Target, the epsilon subunit of F0F1 ATP synthase from Pseudomonadota: MKSFALHLHDSHGAKHFDDVVQFIAGDGSGSFGVLAGHAHMVAVLRYGLARFVDAAGRWRYLAMPGGVLSVTDKRLTLATVRYFLGEERVGIVRQLEDEMARADSDIHTSRATLSEIEHALVRRLGELSGRVRQGVGE

Starting design, a 63-residue minibinder: SNDARKDRISPRIVELMVKVQEVKAEMAEAREEEDEEEEEELRAEKRDLIDEIIDLIIELRQV

A model of the two together, with the target as the first chain:
């Protein structure tokens, strides 16, 4: 059975899971899934929910204001300011929503910060590669 | 190795994101005190931190 390691990093430390077979999350362009052997990629995850399942079939849910996801063929690493992790989807979503309702929460600030980061990244990547207009003499 | 290098980048990104949030709180305080010079200095600091985060994300992408 093919699996990968999941490393979660937040402001308090790191947590590791070694037997993950699938990770599902969303970014600015939609929902996507990662399996072992996935091509290398980096994504900025949006405010919301991610989920993953281990080799024993156990699902866990990860709620966060967003984060930076890095994928290699054997490891998936998430960098976020804060997250909530649990086995019950509804409870985890409620924790995130409750924190967002607090106007002074670092979760609320973190969502805005990640939006700033995503915007700056898109601009930088557009300047570096795939945004050059076709057209000689135009 | 690529995995060892990536292990150091992600915690650094978290650290920088936390620093951006700290700077944003200081900017709000400077704004309340009407300290325009301090607010401008903090805005420049935030810009530099975000630029460093973007550099690290691009490095992750290249690995």
């Amino acid at each position: 059975m093919k699996s990968f390691a999941l490393h979660l990093h937040d402001s308090h430390g790191a947590k590791h899971f070694d037997d993950v077979v699938q990770f599902i999350a969303g970014d600015g362009s939609g929902s996507f899934g990662v399996l072992a052997g996935h091509a290398h990629m980096v994504a900025v995850l949006r405010y919301g929910l991610a989920r993953f399942v281990d080799a024993a079939g156990r699902w866990r849910y990860l709620a966060m204001p967003g984060g930076v996801l890095s994928v290699t063929d054997k490891r998936l690493t998430l960098a976020t300011v804060r997250y909530f992790l649990g086995e019950e989807r509804v409870g985890i979503v409620r924790q995130l929503e409750d924190e967002m309702a607090r106007a002074d929460s670092d979760i609320h600030t973190s969502r805005a910060t990640l939006s700033e980061i995503e915007h700056a990244l898109v601009r930088r990547l557009g300047e570096l590669s795939g945004r050059v207009r076709q057209g000689v003499g135009e | 190795s690529n995995d060892a290098r990536k292990d150091r980048i992600s915690p650094r990104i978290v650290e920088l994101m936390v620093k951006v949030q700290e700077v944003k709180a200081e900017m709000a305080e400077a704004r309340e005190e009407e300290d325009e010079e301090e607010e401008e200095e903090l805005r420049a600091e935030k810009r530099d931190l975000i630029d460093e985060i973007i550099d690290l994300i691009i490095e992750l992408r290249q690995v």

The site spans the target's strands and an adjoining helical stretch. Binder helix 1 runs from target Arg75 past His9 and Ala79 to Thr113. Helix 2 covers the hydrophobic target residues Val68, Ile117 and Leu121 and forms salt bridges with target Glu116 and Arg124. All structures and binding effects described here are computed, not measured. Each candidate is built on the baseline, the best design so far, and compared with it.

## Candidate 1: I58Y

With I58Y in helix 2, predicted affinity falls. Ile58 rests against target Arg124, whereas tyrosine reaches target Leu125 and Leu128 instead. The new hydrophobic contacts apparently do not make up for the original fit, and Ile58 stays.

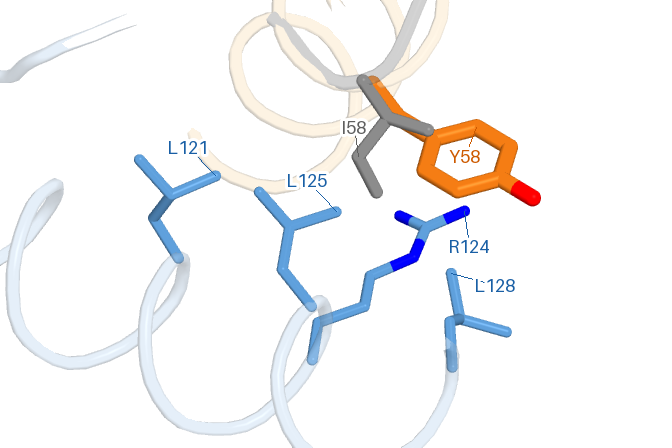
I58Y near target Arg124, Leu125 and Leu128, with the old side chain in gray, the new one in orange and target residues in blue. Each close-up shows one of several predicted models, with close polar atoms joined by dashes; the discussion ignores those that don't recur across predictions.

## Candidate 2: S10V

S10V in helix 1 leaves computed binding about the same. Serine only grazes target His9, Thr77 and Ala79, while valine packs against them, and binder Met17 also reaches target Ala79. The fuller packing brings no evident advantage, so the mutation is not kept.

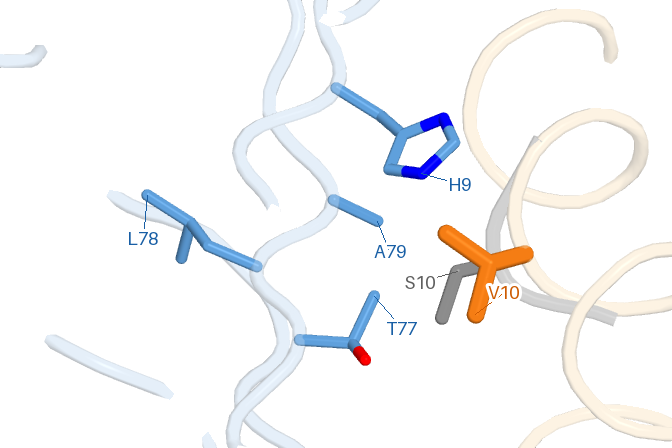
S10V beside target His9, Thr77 and Ala79.

## Candidate 3: D51E

Predicted affinity holds steady with D51E in helix 2. Both acids form a salt bridge with target Arg124, suggesting that this pairing tolerates an extra methylene group. The baseline retains Asp51.

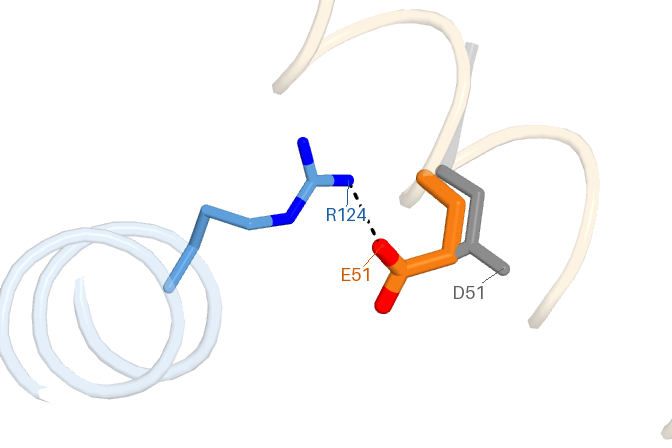
D51E opposite target Arg124.

## Candidate 4: V18I, V20T, K46R, L60F

Combining V18I and V20T in helix 1 with K46R and L60F in helix 2 makes the design far less likely to bind, by the model. Residue 18 moves from target Val81 to His9, and Thr20 nearly loses contact with target Thr113. Arg46 keeps the salt bridge to target Glu116 and adds a hydrogen bond to Thr113. Residue 60 leaves target Ser70 for His40, Met41 and Val42.

The whole binder shifts, and its Asp7 loses the salt bridge to target Arg75. The bulky phenylalanine may drive this movement, but no mutation is isolated. All four are dropped.

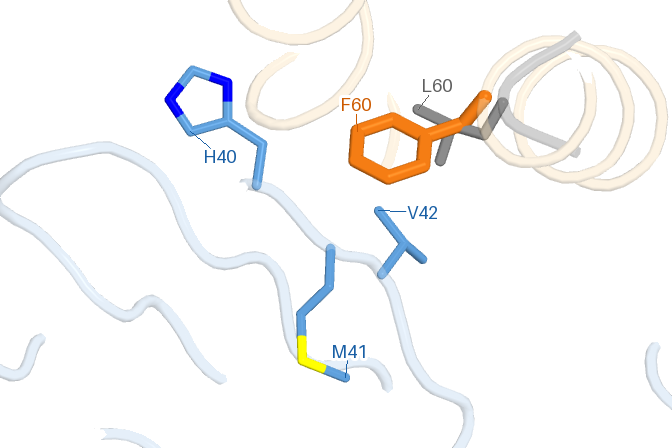
L60F near target His40, Met41 and Val42, with the old binder superimposed on the new pose.

## Candidate 5: I57F

I57F in helix 2 sends computed binding sharply down. Isoleucine sits against target Val68 and Leu121, and phenylalanine adds target Val42, Leu69 and Ser70. Elsewhere, binder Val18 and Arg61 lose their packing against target Val81 and Leu125, respectively, and Lys24 loses its hydrogen bond to target Thr113. The ring is probably too large to fit without disturbing the rest of the interface, and Ile57 remains.

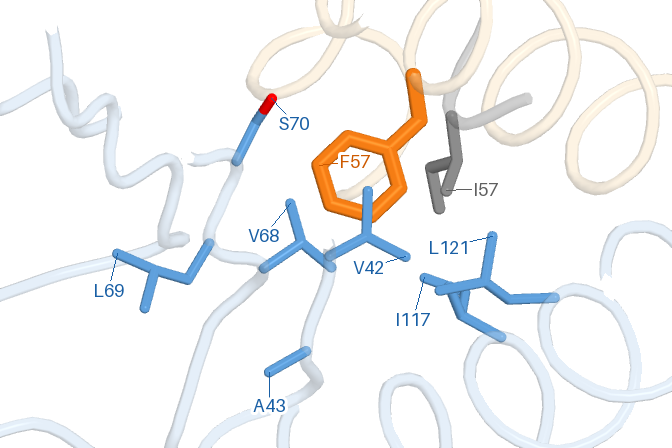
I57F among target Val42, Val68, Leu69, Ser70 and Leu121.

## Candidate 6: K46V

Predicted affinity falls steeply with K46V in helix 2. Lys46 forms a salt bridge with target Glu116, which a short, uncharged valine cannot supply. The variant cannot be placed reliably on the target, so its contacts are unknown. It is discarded.

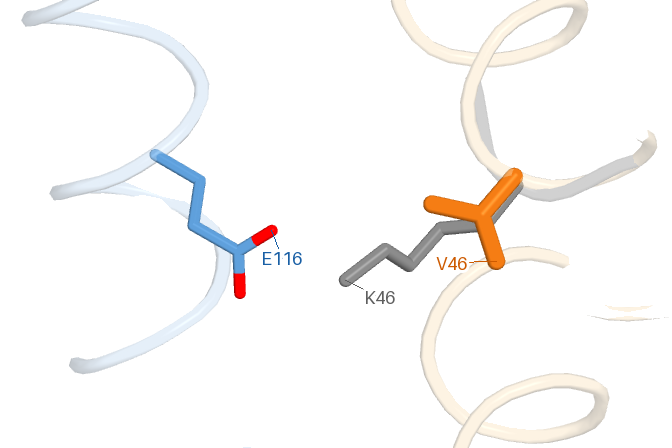
K46V near target Glu116, with the variant overlaid on the baseline pose.

## Candidate 7: K46I

With K46I, the design is much less likely to bind, by the model. Again no dependable pose emerges. A larger hydrophobic group does not replace lysine either, which points to a need for its charge and reach toward target Glu116. Lys46 stays.

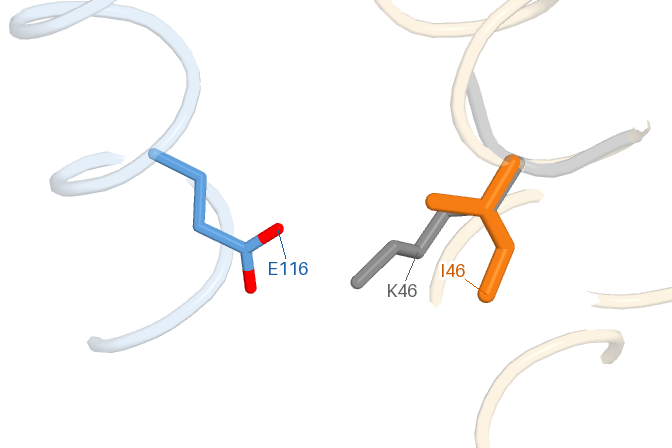
K46I near target Glu116, with the variant overlaid on the baseline pose.

## Candidate 8: D51W

Computed binding goes down sharply with D51W in helix 2. The salt bridge to target Arg124 disappears, and tryptophan only brushes that residue. On this baseline, the ring seems to offer too little packing to repay the lost charge pair, and it is rejected.

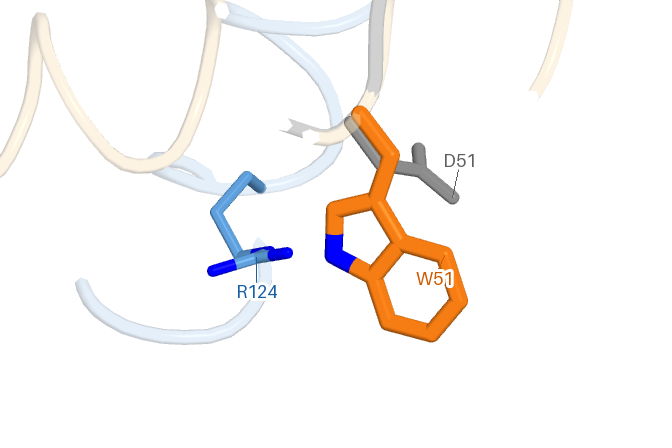
D51W beside target Arg124.

## Candidate 9: V20L

V20L in helix 1 lowers predicted affinity. Leucine keeps valine's contact with target Thr113 and adds Ile117, but binder Lys24 now merely rests against target Thr113 instead of hydrogen bonding to it. The added bulk may disturb this neighboring polar interaction. Val20 is retained.

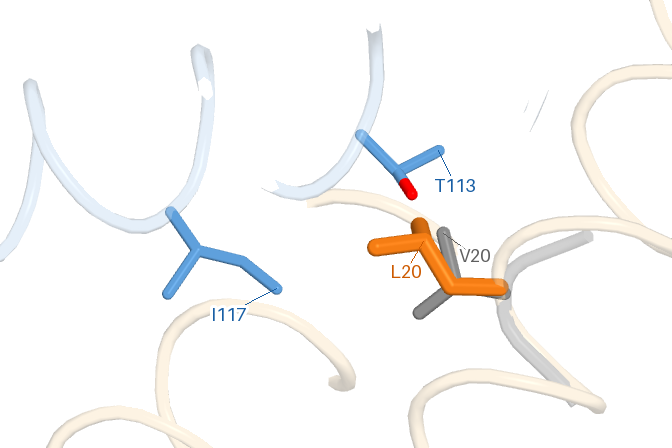
V20L against target Thr113 and Ile117.

## Candidate 10: Q21N

With Q21N in helix 1, predicted affinity rises. Glutamine packs against target Val81, Thr109 and Ser110 and hydrogen bonds to Ser110. Asparagine gives up some packing but still touches target Thr109, and it hydrogen bonds to both Ser110 and Thr113. The shorter amide appears better placed for these hydroxyl-bearing residues. This candidate becomes the baseline.

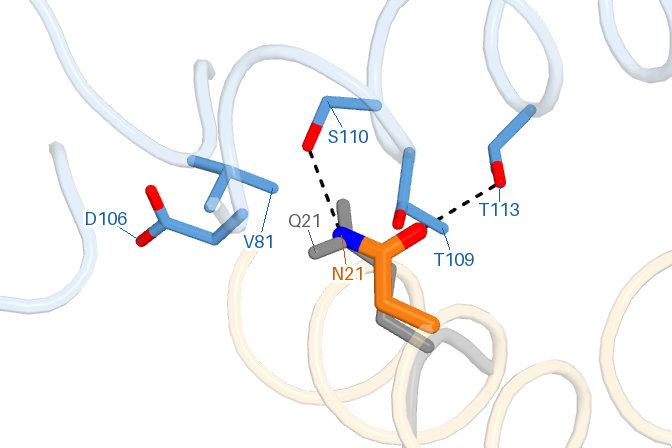
Q21N among target Val81, Thr109, Ser110 and Thr113.

## Candidate 11: P11T, V20Y, I58L, R61H

P11T and V20Y in helix 1, together with I58L and R61H in helix 2, bring computed binding down. Thr11 has less contact with target His9 than proline does, while Tyr20 stays on target Thr113 and adds a hydrogen bond to Glu116. Leu58 keeps target Arg124, and His61 extends from target Val42 to His40, Met41 and Thr72, but both positions lose target Leu125.

Binder Ile13 and Met17 also lose target Val68 and Leu114, respectively. Reduced hydrophobic packing may outweigh the polar gains, though the individual effects cannot be separated. The baseline stands.

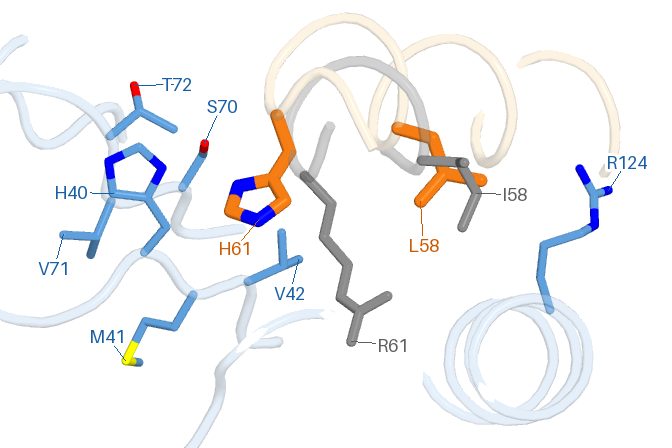
R61H and I58L with target His40, Met41, Val42, Thr72 and Arg124.

## Candidate 12: V14I, V18L, I54V, V63L

The design carrying V14I and V18L in helix 1, I54V in helix 2 and V63L at the C-terminus is more likely to bind, by the model. Ile14 covers the same target residues as valine: His9, Asp10, Ser11, Ala79 and Thr80. Leu18 keeps target Val81 and reaches Asp106. Val54 releases target Ile117 but holds Ala120, Leu121 and Arg124, while residue 63 still only skims target His40.

Binder Ile50 now meets target Ile117, Ile57 reaches target Val42, and Asn21 gains a hydrogen bond to target Asp106, although binder Pro11 and Ile13 lose some packing. These modest size changes plausibly let the helices seat better, but none can be credited alone. All four enter the baseline.

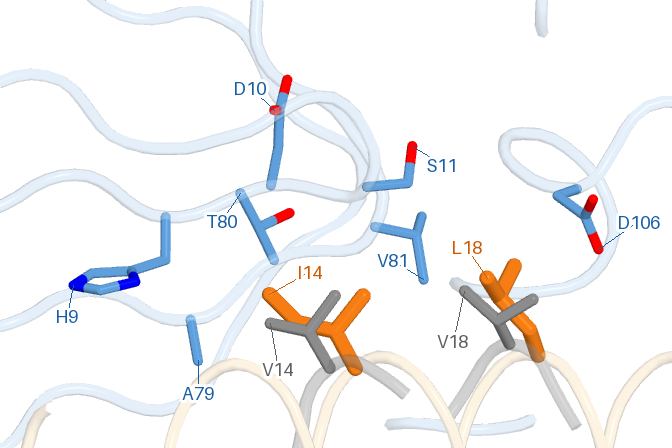
V14I and V18L with target His9, Ala79, Thr80, Val81 and Asp106.

## Candidate 13: K6D, P11H, N21E, V54K

Predicted affinity falls a long way with K6D, P11H and N21E in helix 1 and V54K in helix 2. Asp6, replacing a loosely engaged lysine, gains a salt bridge to target Arg75 as binder Asp7 loses its own. His11 finds no stable partner. Glu21 keeps hydrogen bonds to target Ser110 and Thr113 but not to Asp106, a fellow acid.

Lys54 preserves valine's contacts while placing a positive charge close to target Arg124. Charge repulsion is a likely contributor, although the combination leaves the cause open. None is carried forward.

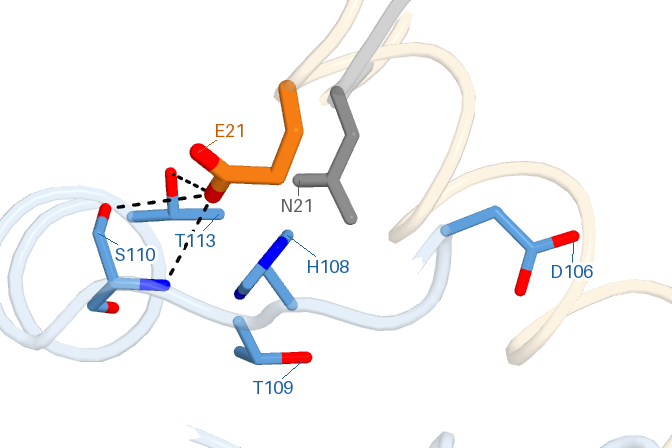
N21E among target Asp106, His108, Thr109, Ser110 and Thr113.

## Candidate 14: D7E

D7E in helix 1 makes little difference to computed binding. The longer acid keeps the salt bridge to target Arg75 and adds hydrogen bonds to target His7 and His9. The contacts do not explain why this brings no gain, and Asp7 stays.

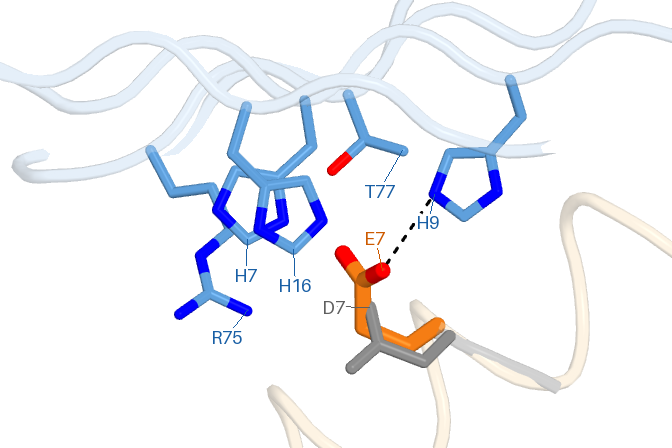
D7E with target His7, His9 and Arg75.

## Candidate 15: D51W

On the current baseline, D51W leaves predicted affinity essentially unchanged, in contrast to candidate 8. The salt bridge is again lost, but tryptophan now lies against target Ala120 and Arg124, and binder Ile58 reaches target Leu121. Packing seems to compensate here, so the cost of a mutation can depend on the surrounding sequence. Asp51 is kept.

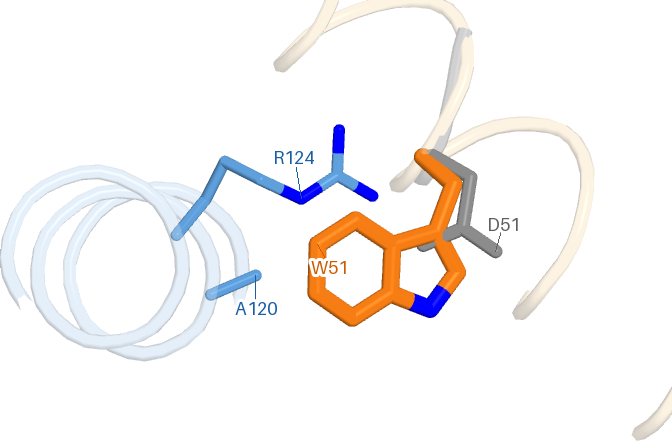
D51W beside target Ala120 and Arg124.

## Candidate 16: K6R, D7E, I14L, I53A

With K6R, D7E and I14L in helix 1 and I53A in helix 2, the design is about as likely to bind as the baseline, by the model. Arg6 makes firmer contact with target Thr72, and Glu7 preserves the bridge to target Arg75. Leu14 trades target Ser11 and Ala79 for Val81, while the small Ala53 largely withdraws from target Ile117. Gains and losses may cancel, and the set is not adopted.

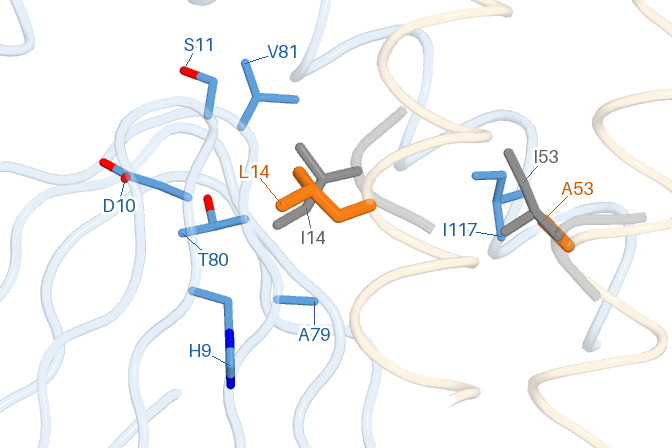
I14L and I53A with target His9, Ser11, Ala79, Val81 and Ile117.

## Candidate 17: K46V

When K46V is made on the current baseline, computed binding goes down steeply. Valine scarcely reaches target Glu116, and the salt bridge is gone. The binder shifts, and its Asn21 loses hydrogen bonds to target Asp106 and Thr113. Lys46, which is retained, thus appears to help position both helices.

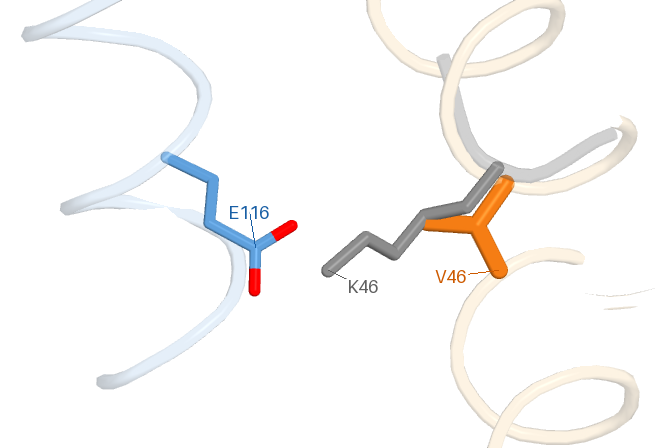
K46V opposite target Glu116.

## Candidate 18: R61L

Predicted affinity is about level after R61L in helix 2. Leucine keeps arginine's contact with target Val42 and exchanges Leu125 for Met41. This suggests that the position contributes through packing more than charge. The baseline keeps Arg61.

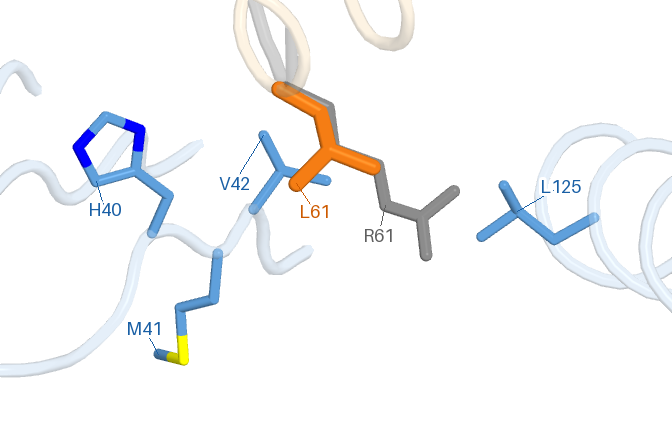
R61L near target Met41, Val42 and Leu125.

## Final design

The best design is candidate 12, which carries V14I, V18L, Q21N, I54V and V63L. Its predicted affinity is far above that of the start, and its interface is modelled with confidence.

Final sequence: SNDARKDRISPRIIELMLKVNEVKAEMAEAREEEDEEEEEELRAEKRDLIDEIVDLIIELRQL

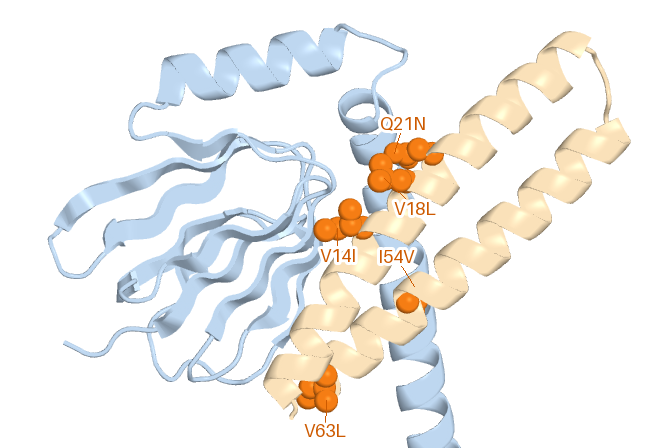
The final complex, with the target in pale blue, the binder in pale orange and side chains that differ from the start as orange spheres.

## What the target wants from a binder

The predictions favor a core of closely fitted aliphatic side chains. Binder Ile14, Met17 and Leu18 cover the target strand around Ala79 to Val81, while binder Ile50, Ile53, Val54 and Ile57 cover target Ile117, Leu121 and Val68. Conservative size changes help as a group, whereas an aromatic ring at binder position 57 or 58, or leucine at 20, lowers predicted affinity despite new contacts.

Among polar positions, the clearest preferences are a long, positive side chain at 46, with lysine facing target Glu116, and a short neutral amide at 21 for target Asp106, Ser110 and Thr113. Either acid serves at binder positions 7 and 51, opposite target Arg75 and Arg124, while tryptophan at 51 is tolerated only in the background where it packs. Binder positions 10 and 61 accept aliphatic replacements without gain. The predictions argue against valine or isoleucine at 46 and, less certainly, against placing like charges beside target Asp106 or Arg124.